The target was an N-acetyltransferase with the sequence: MTTITYDTPTLADADALDAMAQESWRRTFAHGYTPADLHAYLAEAYGPTGKLRAHLADPAVTWRVARAEGRIVGYAKLVPPWLKEAGPDEAQLGQLYIDYDWHGRGIAQALMDWSIATARAGGARAMLLTVFEENTRAIRFYAKYGFVHIGDYPFPVGDKIDRDLIMKLDL

The starting design was a minibinder of 67 residues: MLTKEERFQEIKRKFRAAAAAAGVDIDSDSPDDAVNSQMASFIFRLTRRQYPDLDPNVTLEDLLKDN

Structure prediction before any mutation:
């Protein structure tokens, strides 16, 4: 019987969090599927100079981690809003991620509930996120929480521009 | 070389393996899998760049579906 706990990470968690986030992408490499742009993304996101560590050190970024069996098995982060559609008193959900081996344990709901509660406690009147327009599974999950589509964000992928939905939850 | 259909099935097998490795249970609609499906979206966007011969009408769900 495994207990899952939730808390705020500190800089002491940086190596463990970085390693956990990279592990899922390393599994992708093991299947021989390595798009060129994935390398650039990983180099920017992780490692000693990566964005993940920078966000952990940034007091404007608010984190929650799920822990089990002595390791991090999921996380959420609220980021300073970078969407033009976000008002000055609104929040932005930057990322949610759950370790595949820990699915089915209610972690996504716990981290989303925390994200919403934390945004409210900070005085935010809404929370925004982006999601790829074709990702109907994620859109349904967010819609269950009351997020609604309010606009679009252009997402460049090479020479193409994808359409991401901007979704907003009134708090 | 591979036929158009054989090529599609090869790309689909690779995509499904990558999505599963990234923590997406392609046969589940659970909250945890819905959240992690955003990683599958990112991989899908990269797949279209990696394989420009993939039919542009192929959707994320077409690659995720078993069969």

All structures and outcomes described here were computed, and none was measured.

The first mutant changed T to N at position 47 and was predicted to be neutral. In the binder's second helix, T47 had hydrogen-bonded to target Y33, whereas asparagine simply rested against that residue. The hydrogen bonding was apparently dispensable, or offset by packing. The starting design remained the template, the best design so far and the basis for further edits.

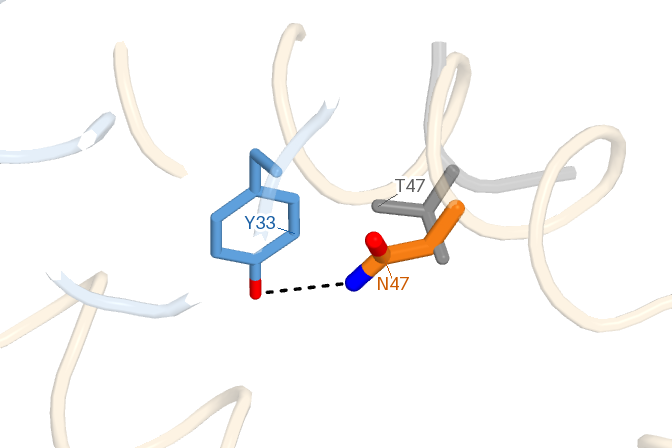
T to N at position 47 beside target Y33, with the old side chain in gray, the new one in orange and the target in blue. Only one of the repeated predictions is pictured each time, with dashes for its possible hydrogen bonds; the discussion ignores those that don't recur across predictions.

Changing S to V at position 41 improved predicted binding greatly. The serine, in the second helix, had touched target F132 and hydrogen-bonded to target N135; valine gave up that bond and packed against both. Elsewhere, binder T59 gained contact with target E134, while a few other contacts lapsed. A compact nonpolar group probably suited the aromatic surface of F132 better than a hydroxyl did. This mutant became the template.

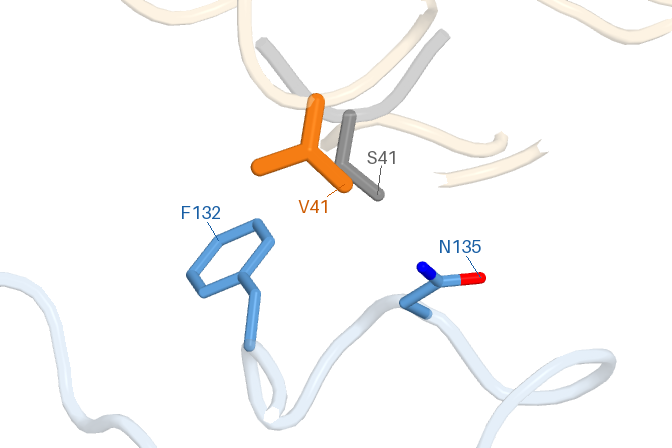
S to V at position 41, with target F132 and N135.

The mutant with V to L at position 35 came out far behind in the prediction and was discarded. Both side chains reached from the second helix into the same hydrophobic pocket, formed by target L96, I98, A108 and F141. With leucine, however, neighboring binder N36 lost contact with target Y97. The pocket may have had too little room for an extra carbon without disturbing the helix.

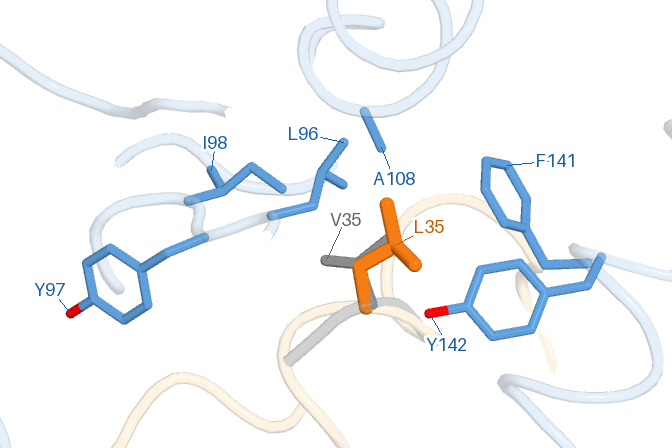
V to L at position 35, among target L96, I98, A108 and F141.

Together, K to L at position 14 and N to Y at position 36 were predicted to be deleterious. Position 14, in the first helix, touched target Y33 either way. Binder N36 had hydrogen-bonded to target H103 and the backbone of I98; tyrosine bonded instead to the backbone of target D99 and Y100 and no longer touched Y97. The short amide may have fitted this strand edge better, but neither edit was tested alone. The template was retained.

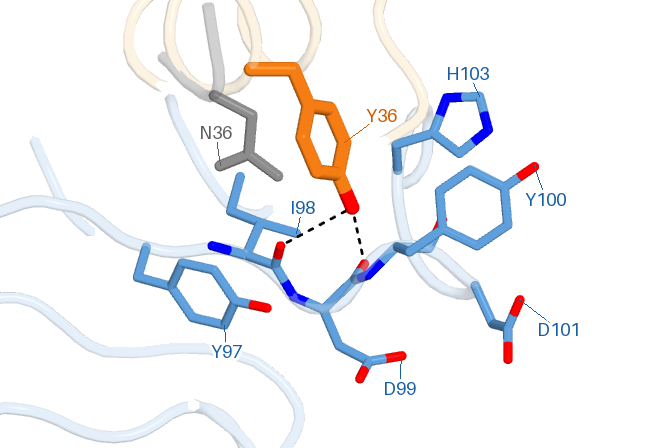
N to Y at position 36, with target Y97, I98, D99, Y100 and H103.

Predicted binding fell sharply with V to M at position 41. Where valine had lain against target F132 and N135, the methionine mutant could not be placed reliably, leaving no new contacts to interpret. Taken with the serine result, this suggested that the site needed a side chain that was short as well as nonpolar. V41 stayed.

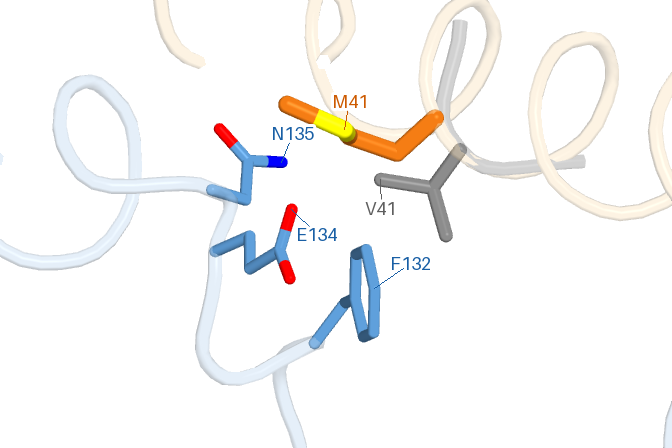
V to M at position 41, near target F132, E134 and N135.

The edit A to W at position 34 was predicted to be strongly deleterious and was not kept. Alanine, early in the second helix, had fitted against target R137 and F141. Tryptophan retained only R137, and binder D33 lost its hydrogen bond to target H103. The indole was probably too bulky for a place where the proteins approached so closely.

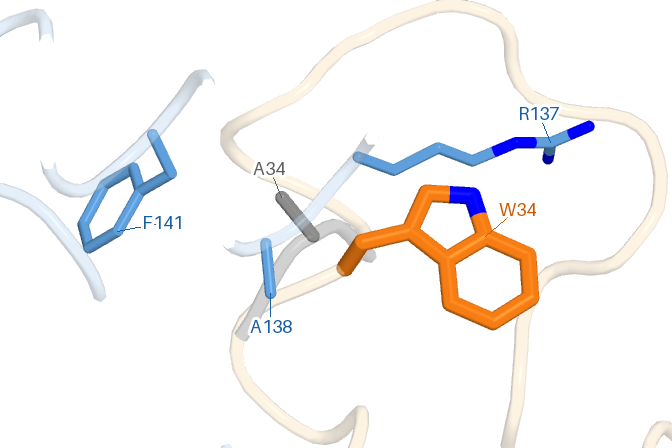
A to W at position 34, with target R137, A138 and F141.

A mutant carrying D to I at position 33 came out behind the template in the prediction. The aspartate had leaned on target H103 and hydrogen-bonded to it, whereas isoleucine only grazed H103 and R137. Binder Q38 also lost its hydrogen bond to target Y142. Removing a polar partner for the histidine plausibly explained the decline, and D33 was retained.

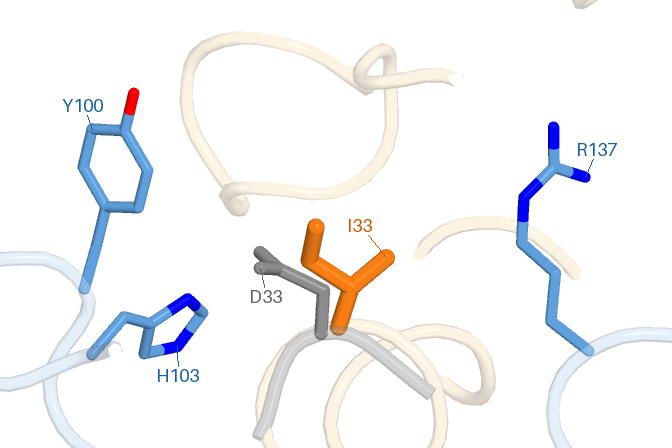
D to I at position 33, with target Y100, H103 and R137.

Combining V to D at position 35 with Q to M at position 38 greatly reduced predicted binding. In the template, V35 occupied the hydrophobic pocket and Q38 hydrogen-bonded to target Y142; the mutant gave no dependable arrangement and was dropped. Burying a carboxylate among nonpolar groups is costly, and methionine is a poor hydrogen-bonding substitute for glutamine, so either edit could have contributed.

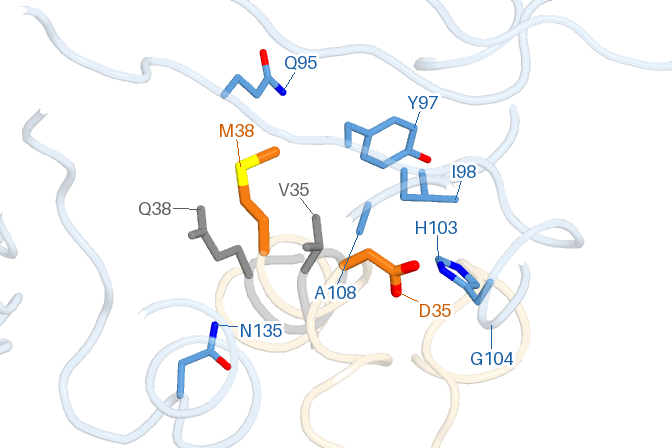
V to D at position 35 and Q to M at position 38, with target residues including Y97, I98, A108 and N135.

The pair Q to K at position 50 and Y to F at position 51 was predicted to be beneficial. At the end of the second helix, Q50 had touched target P35 and hydrogen-bonded to the backbone of A36. Lysine instead bonded to the backbone of target G32, lay against Y33 and formed a salt bridge with D37. Loop position 51 only brushed target Y33 before and after. Binder R45, L46 and R49 gained contact with target Y41, although binder N36 lost its bond to the target backbone. The new charge pair was a plausible source of the gain, but the edits were not separated. Both entered the template.

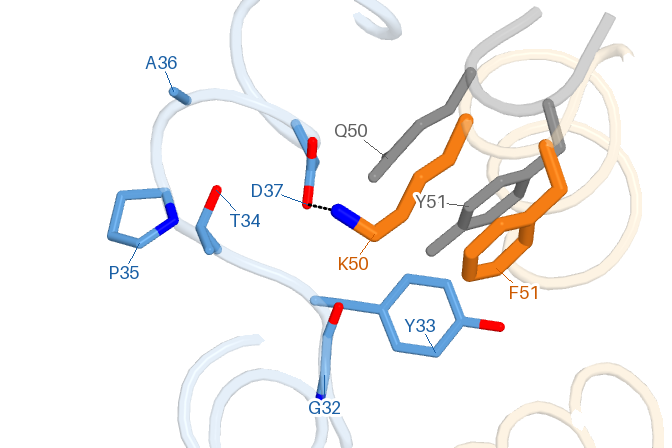
Q to K at position 50 and Y to F at position 51, alongside target residues G32 through D37.

With S to G at position 37, the design fell far behind in the prediction. Serine had hydrogen-bonded to target N135, which glycine scarcely reached. Glycine also tends to destabilize helices, so the edit may have both removed a polar contact and loosened the second helix. The template kept S37.

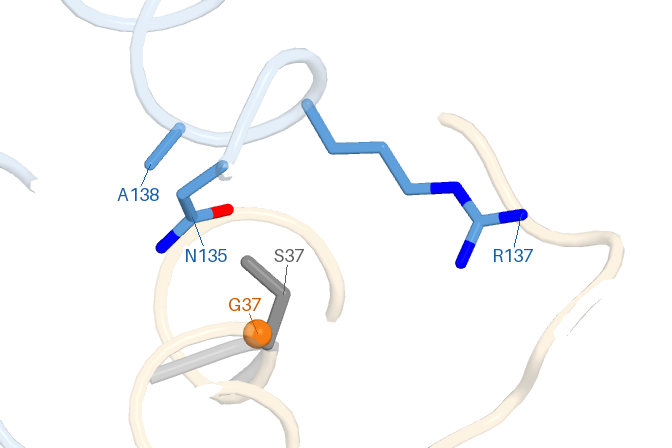
S to G at position 37, with target N135, R137 and A138.

The next mutant joined I to R at position 26 with M to Q at position 39, and its predicted binding was much reduced. Loop residue 26, previously in marginal contact with target R137, now hydrogen-bonded to it through the backbone. In the second helix, M39 had rested on target W25; glutamine left that ring to bond with target S24 and touch Y97. Lost nonpolar packing or a positive charge placed near R137 might have outweighed the new bonds. Neither edit was kept.

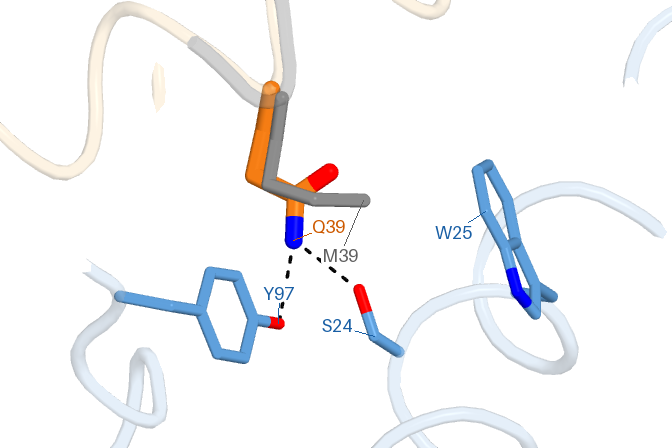
M to Q at position 39, with target S24, W25 and Y97.

Changing A to V at position 34 along with L to M at position 60 was predicted to be deleterious. Both positions kept their partners, with valine adding target A138 and methionine, in the third helix, adding target N135. Hydrogen bonds shifted elsewhere: binder I26 and N36 regained theirs, while D32 lost its bond to target I107 and Q38 its bond to target Y142. These contacts gave no clear explanation, although crowding at position 34 would agree with the tryptophan result. The template stood.

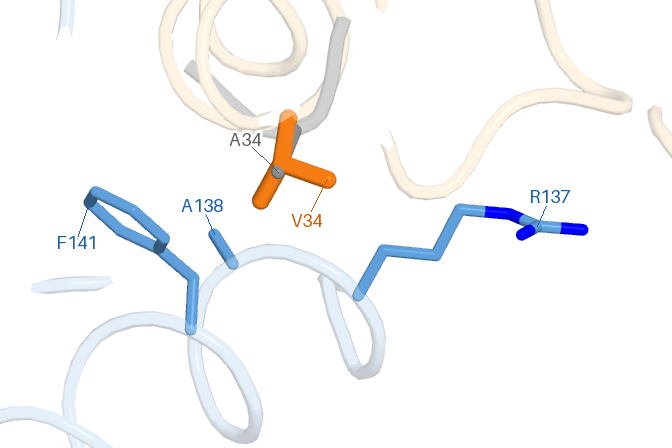
A to V at position 34, with target R137, A138 and F141.

The prediction put the mutant with F to Y at position 42 and R to A at position 45 far behind, and it was set aside. In the template's second helix, F42 touched target W25, while R45 lay against target Y41, F132, F155 and V157 and formed salt bridges with D162 and D164. No trustworthy bound structure emerged for the mutant. Alanine could supply neither the reach nor the charge of arginine, a likely cause, though the tyrosine may have contributed.

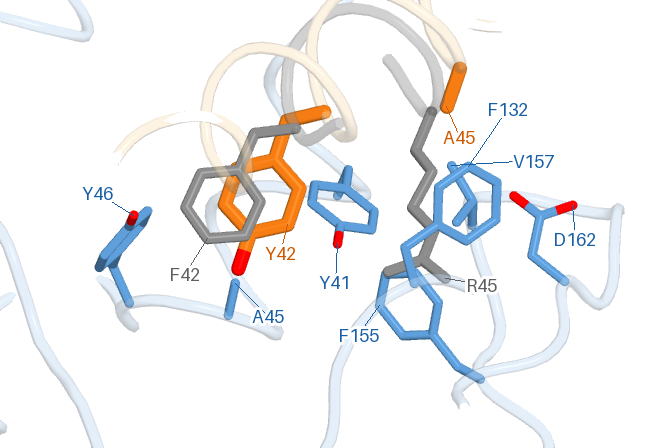
R to A at position 45 and F to Y at position 42, with target Y41, Y46, F132, F155, V157 and D162.

Predicted binding was also greatly reduced by K to E at position 14 combined with R to Q at position 45. K14 had made only glancing contact with target H31 and Y33, and the mutant's placement was again uncertain. Glutamine, though polar, could not replace the salt bridges to target D162 and D164. This pointed again to R45 without isolating it, and both edits were rejected.

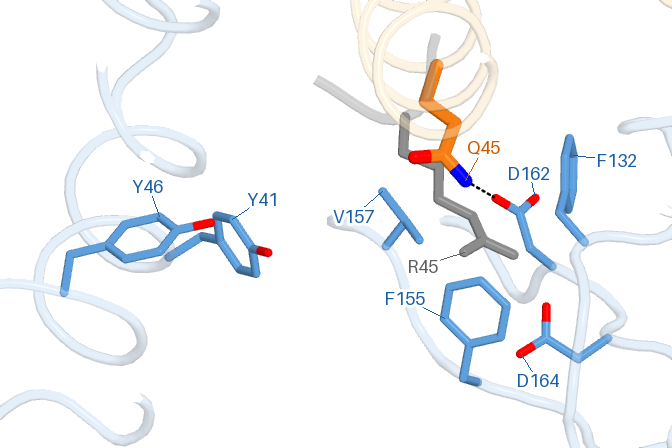
R to Q at position 45, with target F132, F155, V157, D162 and D164.

The edit L to V at position 64 was predicted to be strongly deleterious and was not adopted. Neither residue, in the third helix, made lasting contact with the target, and binder N36 actually gained contacts, so the interface did not explain the result. Valine's lower helix propensity or altered packing within the binder might have been responsible.

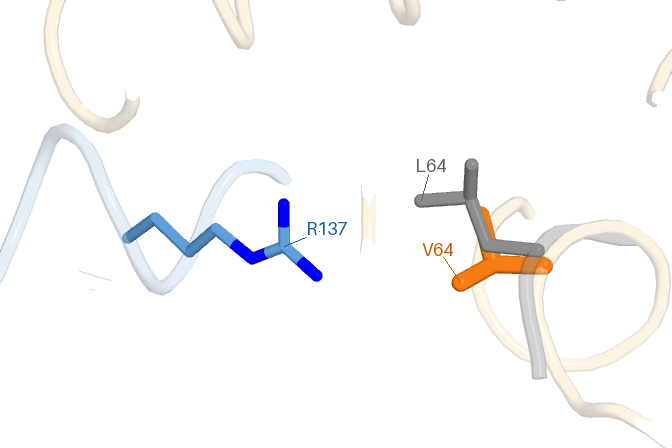
L to V at position 64, with target R137.

The mutant with F to D at position 42 and L to E at position 64 came out ahead in the prediction. Aspartate preserved the contact with target W25 and added hydrogen bonds to target Y41 and Y46. Glutamate brought position 64 into the interface through a salt bridge with target R137. Meanwhile, binder S28 and Q38 lost their hydrogen bonds to target R137 and Y142, respectively. Each new carboxylate had found complementary partners, so either or both could have produced the gain. Both were carried forward.

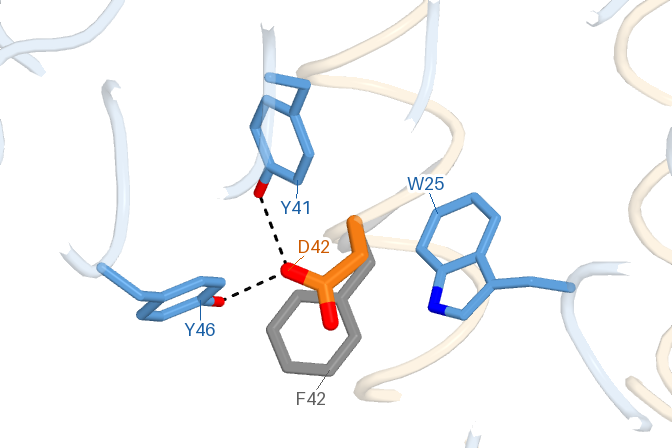
F to D at position 42, with target W25, Y41 and Y46.

This mutant was the best design overall, with a confidently modelled interface and predicted binding far better than at the start. It carried V41, D42, K50, F51 and E64 in the sequence: MLTKEERFQEIKRKFRAAAAAAGVDIDSDSPDDAVNSQMAVDIFRLTRRKFPDLDPNVTLEDLEKDN

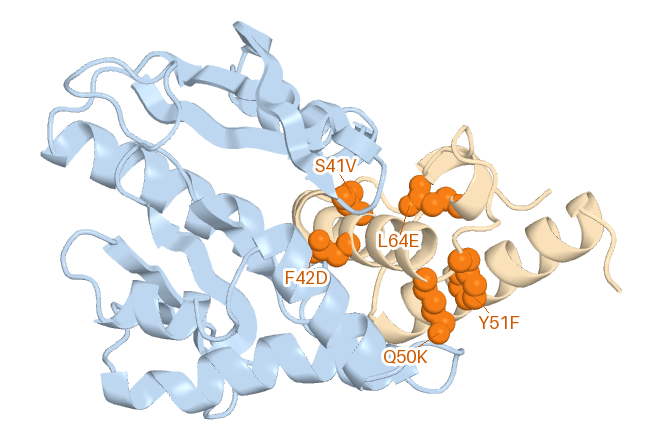
The whole final complex, with the target in pale blue, the binder in pale orange and side chains that differ from the start as orange spheres.

The predictions favored a binder whose second helix carried most of the interface, with closely sized nonpolar side chains: alanine at 34 against target R137 and F141, valine at 35 in the hydrophobic pocket, and valine at 41 against target F132. Around these they favored short polar groups, with D33 facing target H103 and S37 facing target N135. Binder D32, never edited, bonded to the target backbone from G104 to A108.

On the less direct evidence of paired edits, they favored N36 beside target I98, M39 on target W25, and charges matched to their surroundings: R45 for target D162 and D164, K50 for target D37, D42 for target Y41 and Y46, and E64 for target R137. They disfavored larger side chains at 34, 35 and 41, isoleucine at 33, glycine at 37, valine at 64 and, probably, a buried charge at 35 or the loss of arginine at 45.